# Mutants of a minibinder against a CMD domain protein

The target was a CMD domain protein from Alphaproteobacteria.

Target sequence: MDIVDTTTLKAAGIDDYLSVNSFLQKRENIFNLTQKAQEAVLCPKEYGAYNHELRHAIAARICLLNDDQIAADHYSFNAGIYRDLMDPGNTGHDFDLGHVLNFIDKVATRPRDVTEEDIKTLQKAGVKDPDIVRLAELNSFMAYQIRLIAGLRLLKGFES

Starting binder: MKELLEKLLDDFDERMEDQEKIIKYLYKKIDDDSDEVFEVLEKNPKFGIELLKDMLEKIEKKEK

Predicted starting complex, target first:
């Protein structure tokens, strides 16, 4: 995969060959591994409780919680029937996802406030432990990618 | 620009530490191993931070 085709560089506005300098090309493994992790988080073969479309809706929601409209739009394209869940004001009650989205939002915005009680709340609501892990992995990956993109945007703007 | 990037890098490092604590707690609890995601979440944030720092240094060198 050419690194200009990765979500990270596209969302950063580095999406053609003239934009990719030798410095970024020398570090292509970072972008390729990020893209591979993105696919594992959003499009796993065994998705458990959260299918691919729901995962994309949640990814877009996390982007909006971080004020990244560009990345949010990218992920919302594949959100299917769950697209409206990207709005942080949507409680998810219509899909019986209120407890899931509460956890997602907390980990995305206040990870230091997360305690064992948050895990027990999900377990009591019927969320199985592997599905709790999947939510945490999605959150962590998005936190990583959003900040990498933001840094690249800042550096791109400086060089222009 | 330099101040904004330094603040972003501090936030980046701190946030990934917070996220890592949650994931490590959960992995210990369920004894599950997610190779591809875990490797990126544990290792790549440091490489991404280094990438951004190296870009800043290159830009500062060019300004001199």
């Amino acid at each position: 995969m050419d690194i200009v085709d990765t979500t990270t560089l596209k969302a950063a506005g580095i999406d053609d060959y003239l934009s990719v300098n030798s410095f970024l090309q020398k570090r292509e493994n970072i972008f390729n591994l990020t893209q591979k992790a993105q696919e594992a988080v959003l499009c796993p073969k065994e998705y458990g409780a959260y299918n691919h479309e729901l995962r994309h809706a949640i990814a877009a929601r996390i982007c909006l919680l971080n004020d990244d409209q560009i990345a949010a739009d990218h992920y919302s394209f594949n959100a299917g029937i769950y697209r409206d869940l990207m709005d942080p004001g949507n409680t998810g009650h219509d899909f019986d996802l209120g407890h899931v989205l509460n956890f997602i939002d907390k980990v995305a915005t206040r990870p230091r406030d997360v305690t064992e009680e948050d895990i027990k709340t999900l377990q009591k609501a019927g969320v199985k432990d592997p599905d709790i892990v999947r939510l945490a992995e999605l959150n962590s990956f998005m936190a990583y990618q959003i900040r990498l993109i933001a840094g690249l945007r800042l550096l791109k703007g400086f060089e222009s | 620009m330099k101040e904004l990037l330094e603040k972003l890098l501090d936030d980046f490092d701190e946030r990934m530490e917070d996220q890592e604590k949650i994931i490590k707690y959960l992995y210990k609890k369920i004894d599950d191993d997610s190779d591809e995601v875990f490797e990126v979440l544990e290792k790549n944030p440091k490489f991404g931070i280094e990438l951004l720092k190296d870009m800043l240094e290159k830009i500062e060198k060019k300004e001199k």

All structures and binding effects here are model predictions, and experiments might show something different.

## The first helix along the target's Arg147

The first mutant changed binder methionine 1 to phenylalanine and arginine 15 to leucine, and the modelled interaction became much weaker. Phe1 kept methionine's contacts with the target's Leu154 and Phe158. Leu15 removed a positive charge from beside the target's Arg147 and added contact with Ala143, but binder Asp11 lost its salt bridge to Arg147. That loss may have contributed.

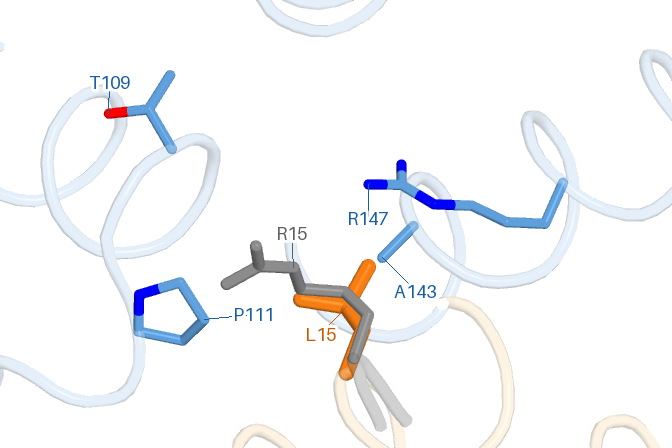
Arginine 15 to leucine near the target's Pro111, Ala143 and Arg147, with the old side chain gray, the new one orange and target residues blue. Each close-up shows one of several predicted models, with close polar atoms joined by dashes; the text follows the consensus of the predictions, so the two can differ.

Changing arginine 15 to proline and aspartate 18 to glutamate greatly reduced predicted binding. Both original residues had touched the target's Pro111, and Asp18 had paired with its Arg112. The mutant could not be placed reliably, perhaps because proline interrupts a helix's backbone hydrogen bonds.

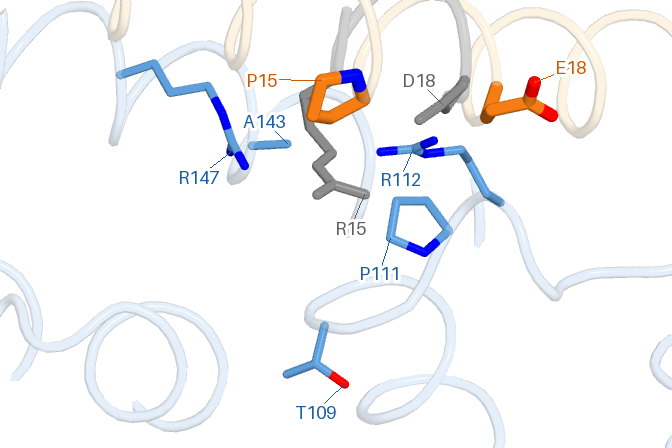
Arginine 15 to proline and aspartate 18 to glutamate, near the target's Pro111, Arg112 and Arg147.

With arginine 15 to threonine and isoleucine 30 to arginine, predicted binding improved. Thr15 hydrogen-bonded to the target's Arg147, replacing a like-charge encounter with a polar partnership that leucine could not offer. Arg30 kept contact with the target's Val133 but left Asp129, which binder Lys29 now touched. Thr15 offered the likelier explanation, though it was not tested alone. This mutant became the parent sequence.

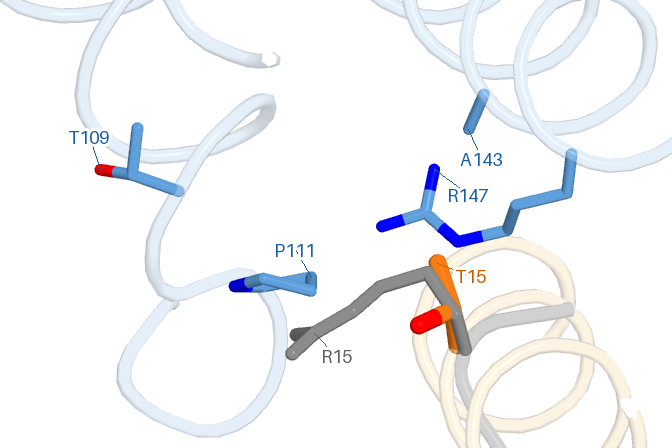
Arginine 15 to threonine beside the target's Pro111, Ala143 and Arg147.

## The central face around the target's Ser140 and Tyr144

Isoleucine 23 to tyrosine, together with asparagine 44 to aspartate, was predicted to be harmful. Ile23 had covered the target's Ala136, Glu137 and Ser140, whereas tyrosine reached only Ser140, suggesting a poorer fit for the large ring. Asp44 lost asparagine's hydrogen bond to the backbone of target Leu33, although its own backbone bonded to Tyr144.

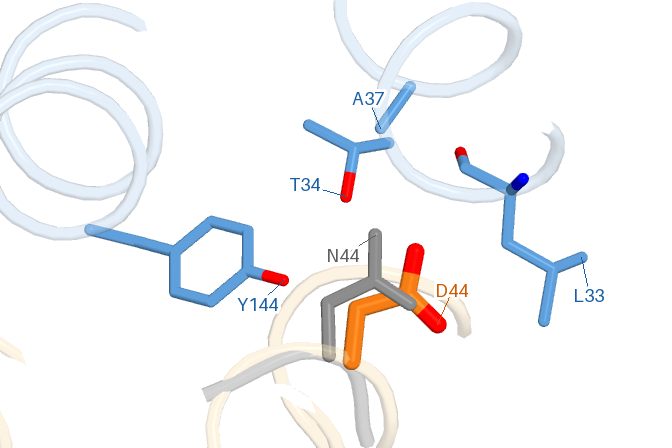
Asparagine 44 to aspartate near the target's Leu33, Ala37 and Tyr144.

The modelled interaction also weakened with phenylalanine 12 to valine and glutamine 19 to leucine. Val12 kept the target's Arg147 but lost Tyr144 and Leu148. Gln19 had hydrogen-bonded to the backbone of target Val107 and rested against Ser140 and Ala143. Leucine, with no polar group to make that bond, retained only Ser140.

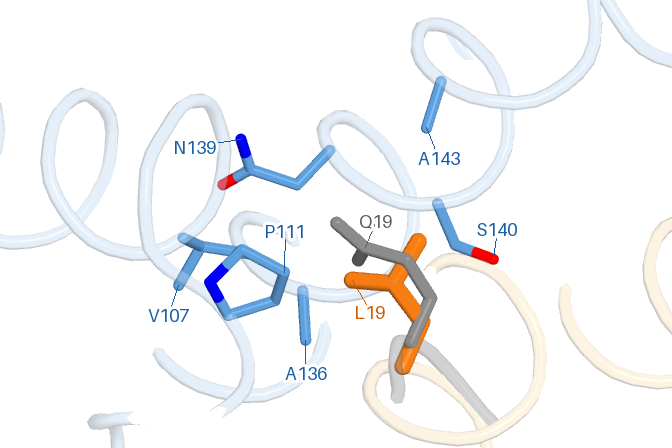
Glutamine 19 to leucine among the target's Val107, Ser140 and Ala143.

## The second helix and its neighbours

Aspartate 11 to glutamate and leucine 51 to arginine had a strongly negative predicted effect. The longer Glu11 lost the salt bridge to the target's Arg147. Leu51 had sat among the target's Phe23, Arg27, Ile30 and Phe31. Arginine lost both aromatic contacts and brought its charge close to Arg27, probably a poor match for this largely hydrophobic patch.

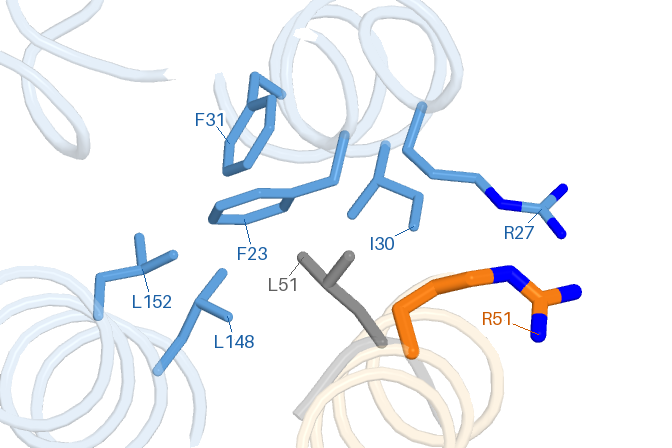
Leucine 51 to arginine among the target's Phe23, Arg27, Ile30 and Phe31.

Predicted binding fell sharply with leucine 41 to glycine and leucine 51 to glutamine, and no dependable bound structure emerged. Glycine removed the side chain that had lain against the target's Glu137, Ser140 and Phe141, while glutamine put a polar group at the Phe23 and Phe31 patch. Losing both hydrophobic anchors plausibly unseated the helix.

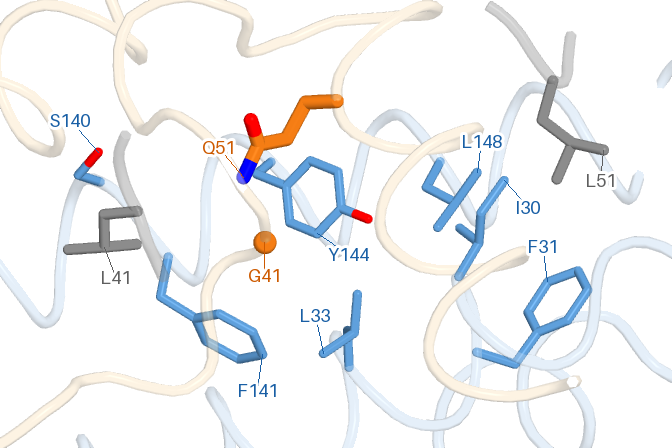
Leucine 41 to glycine and leucine 51 to glutamine, laid onto the parent sequence's pose, near the target's Ile30, Phe31, Ser140 and Phe141.

Serine 34 to glutamine with aspartate 54 to glycine left predicted binding essentially unchanged. Gln34 preserved serine's hydrogen bond to the target's Glu137 and added contact with Val133 and Arg134. Gly54 gave up a salt bridge to the target's Arg27 and only grazed Phe23. Either the bridge mattered little or the gains offset it. The parent sequence was retained.

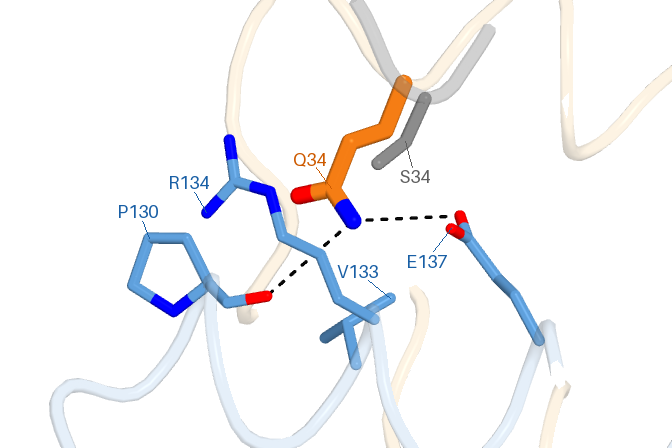
Serine 34 to glutamine beside the target's Val133, Arg134 and Glu137.

A mutant carrying leucine 26 to glutamine and leucine 52 to tyrosine had a weaker modelled interaction. Gln26 still met the target's Ile119, Ile132 and Val133, but placed an amide among nonpolar side chains. Tyr52 hydrogen-bonded to the backbone of target Arg147 and Gly151, while losing leucine's contacts with Leu148, Leu152 and Leu155. The new bonds apparently did not repay the poorer hydrophobic packing.

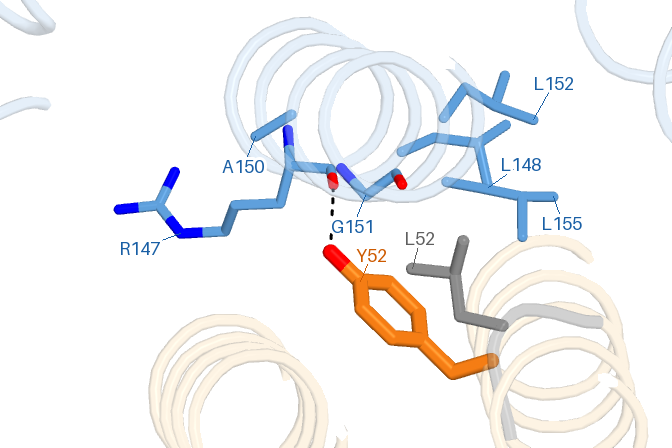
Leucine 52 to tyrosine near the target's Arg147, Leu148, Gly151, Leu152 and Leu155.

When leucine 26 to glutamine was paired with glycine 48 to lysine, predicted binding was greatly reduced and the binder's placement became uncertain. Gly48 had lightly brushed the target's Ile30, Tyr144 and Leu148. Since Gln26 had allowed a bound pose in the previous mutant, a long, charged lysine crowding this space was the likelier cause.

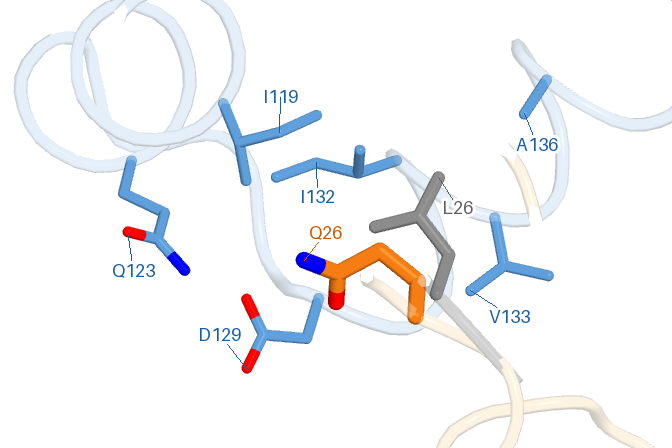
Leucine 26 to glutamine among the target's Ile119, Ile132 and Val133.

## Around the target's Tyr144 and Arg112

Phenylalanine 12 to alanine and glutamate 14 to glutamine were predicted to be harmless together, and the parent sequence stayed. Ala12 lost the target's Tyr144 and Leu148, as valine had, while Gln14 replaced a salt bridge to the target's Arg112 with a hydrogen bond. The ring at binder position 12 therefore seemed dispensable, casting more suspicion on the earlier change of glutamine 19 to leucine.

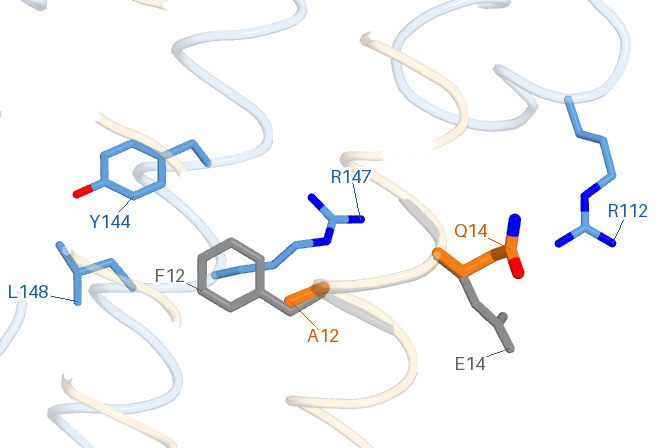
Phenylalanine 12 to alanine and glutamate 14 to glutamine, near the target's Arg112, Tyr144, Arg147 and Leu148.

Serine 34 to asparagine with asparagine 44 to phenylalanine made little predicted difference and was not carried forward. Asn34 traded the hydrogen bond to the target's Glu137 for contact with Val133. Phe44 stayed against the target's Tyr144 but lost the bond to Leu33. Neither bond appeared essential, so the earlier decline with Asp44 may have reflected its charge or the accompanying Tyr23.

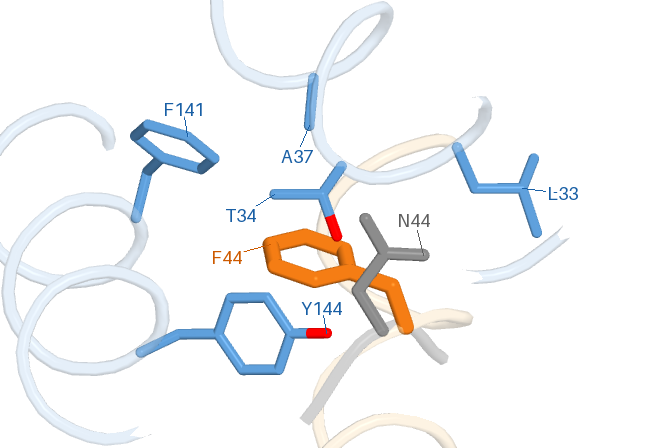
Asparagine 44 to phenylalanine beside the target's Leu33, Phe141 and Tyr144.

The modelled interaction was far weaker after changing methionine 16 to phenylalanine and proline 45 to valine. Met16 had lain against the target's Ala143 and Tyr144, but phenylalanine left both and only skimmed Ser140. Binder Gln19 also lost Ala143. Val45 kept proline's contact with the target's Tyr144, so the rigid ring at 16 looked the more likely problem, though replacing proline could also have altered the helix.

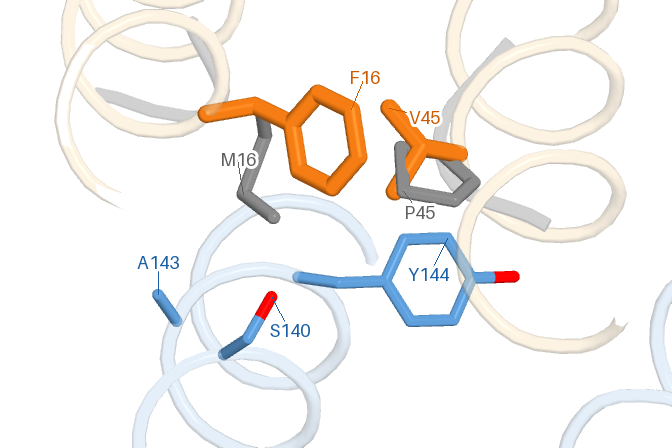
Methionine 16 to phenylalanine and proline 45 to valine, near the target's Ser140, Ala143 and Tyr144.

## The edges of the interface

Leucine 5 to phenylalanine and aspartate 18 to serine had a positive predicted effect, and this mutant became the parent sequence. Phe5 presented a larger hydrophobic surface to the same target residues, Leu154 and Leu155. Ser18 stayed on the target's Pro111 but gave up the salt bridge to Arg112. Binder Asn44 gained a hydrogen bond to the target's Tyr144, and binder Leu56 reached Phe158. These gains may have outweighed the lost bridge.

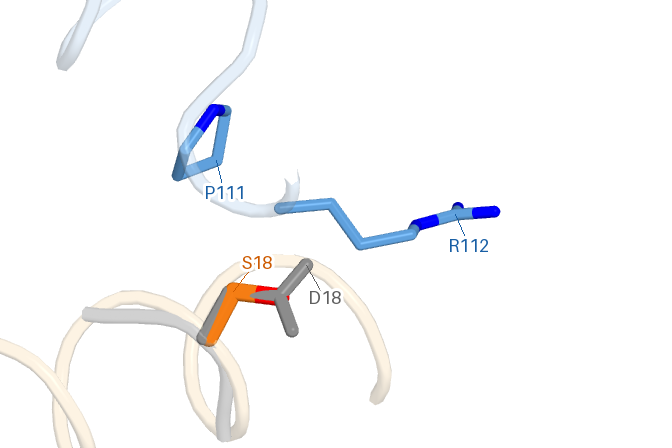
Aspartate 18 to serine beside the target's Pro111 and Arg112.

Serine 34 to aspartate with valine 37 to isoleucine reduced predicted binding. Asp34 formed a salt bridge with the target's Arg134, but replaced the hydrogen bond to Glu137 with a close approach of negative charges. Ile37 kept the target's Ala40 and Glu137 and lost Val41. Neutral residues had been tolerated at binder position 34, making repulsion a plausible cause.

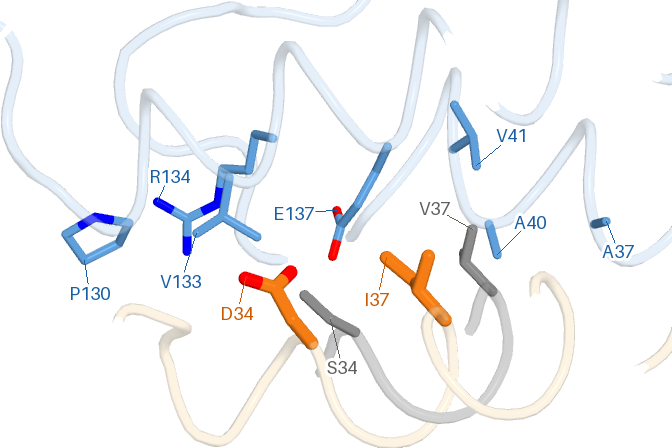
Serine 34 to aspartate and valine 37 to isoleucine, near the target's Ala40, Val41, Arg134 and Glu137.

The modelled interaction grew stronger with valine 40 to methionine and isoleucine 59 to valine. Val40 had touched only the target's Ala37, whereas the longer, flexible methionine spread across Lys36, Ala37 and Ala40. Val59 met the target's Phe158 instead of Leu155 and Glu159. Broader packing by Met40 may have helped, although the changes were not separated. Both entered the parent sequence.

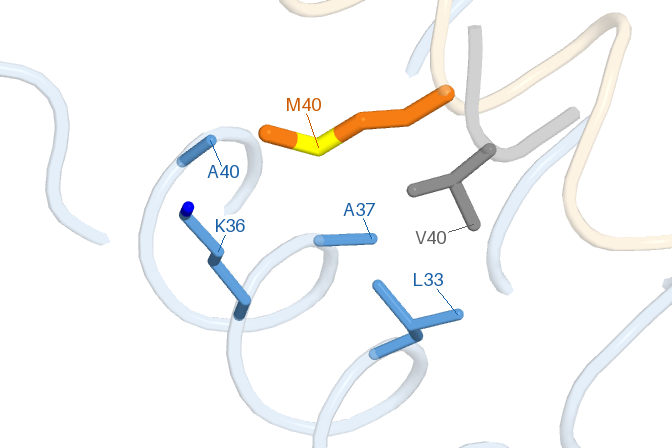
Valine 40 to methionine along the target's Lys36, Ala37 and Ala40.

Predicted binding held about steady with aspartate 32 to isoleucine and lysine 58 to tyrosine, and neither change was kept. Binder position 32 made no lasting target contact in either form. Tyr58 retained the target's Phe23 and Leu155, added Phe158, and exchanged a salt bridge to Glu159 for a hydrogen bond, apparently an even trade.

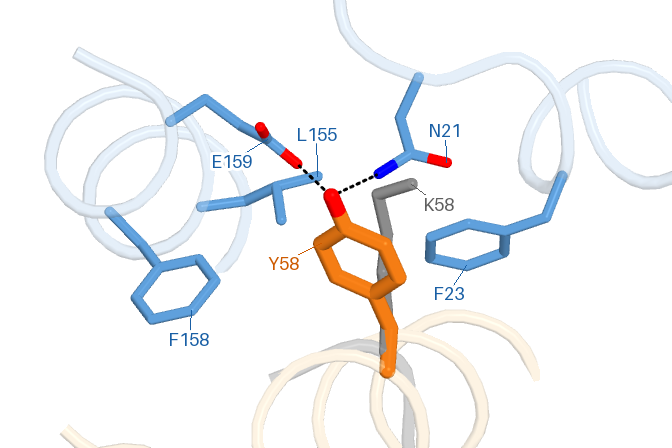
Lysine 58 to tyrosine among the target's Phe23, Leu155, Phe158 and Glu159.

Glutamine 19 to lysine with leucine 26 to tyrosine was predicted to be very harmful. Lys19 kept glutamine's contacts, including the bond to the backbone of target Val107, though it introduced a charge. Tyr26 held the target's Ile119 but lost Ile132 and Val133, and binder Arg30 came close to the like-charged target Arg134. An oversized ring at 26 may have disturbed this end of the interface.

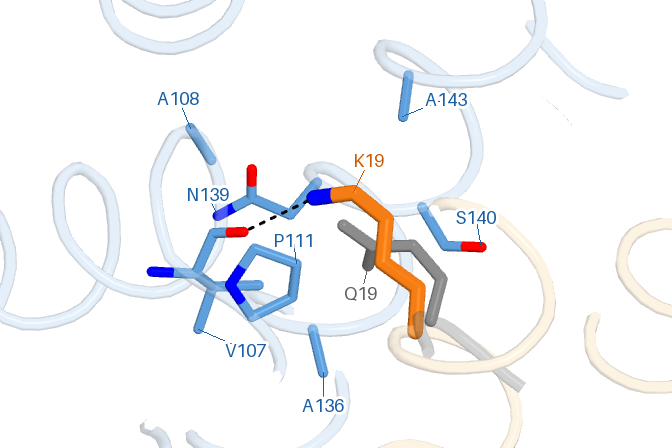
Glutamine 19 to lysine near the target's Val107, Ser140 and Ala143.

## The resulting design

The best design combined leucine 5 to phenylalanine, arginine 15 to threonine, aspartate 18 to serine, isoleucine 30 to arginine, valine 40 to methionine and isoleucine 59 to valine. Its predicted binding was greatly improved over the start, and its interface was modelled with confidence.

Final binder: MKELFEKLLDDFDETMESQEKIIKYLYKKRDDDSDEVFEMLEKNPKFGIELLKDMLEKVEKKEK

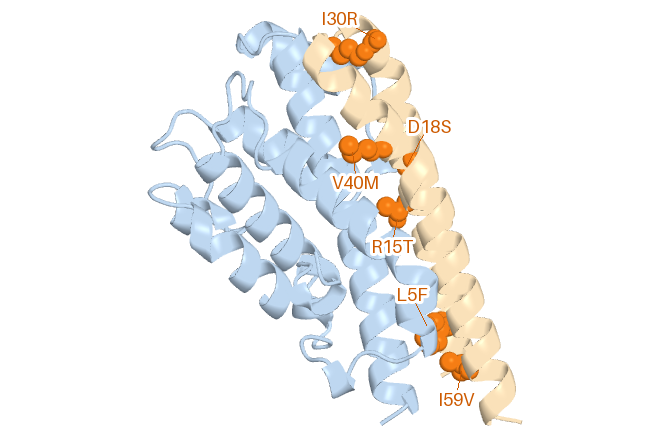
The whole final complex, with the target pale blue, the binder pale orange and side chains differing from the start as orange spheres.

Because changes came in pairs, preferences at single positions remained inferences. The predictions favored aliphatic binder residues at the main hydrophobic sites: Leu26 against the target's Ile119, Ile132 and Val133, Leu41 against Phe141, and Leu51 against Phe23 and Phe31. They also favored keeping binder Met16, Ile23 and Leu52, where aromatic replacements lost packing, and the tiny Gly48. Larger side chains seemed welcome at the edges, with Phe5 on the target's Leu154 and Leu155 and Met40 on its Lys36, Ala37 and Ala40.

Among polar contacts, the predictions favored binder Asp11 and a small, neutral Thr15 facing the target's Arg147, and binder Gln19 bonding to the backbone of target Val107. Salt bridges to the target's Arg112 and Glu159 appeared replaceable. They argued against proline within the first helix, polar residues at the hydrophobic sites, and like charges beside the target's Arg27, Arg134, Glu137 or Arg147.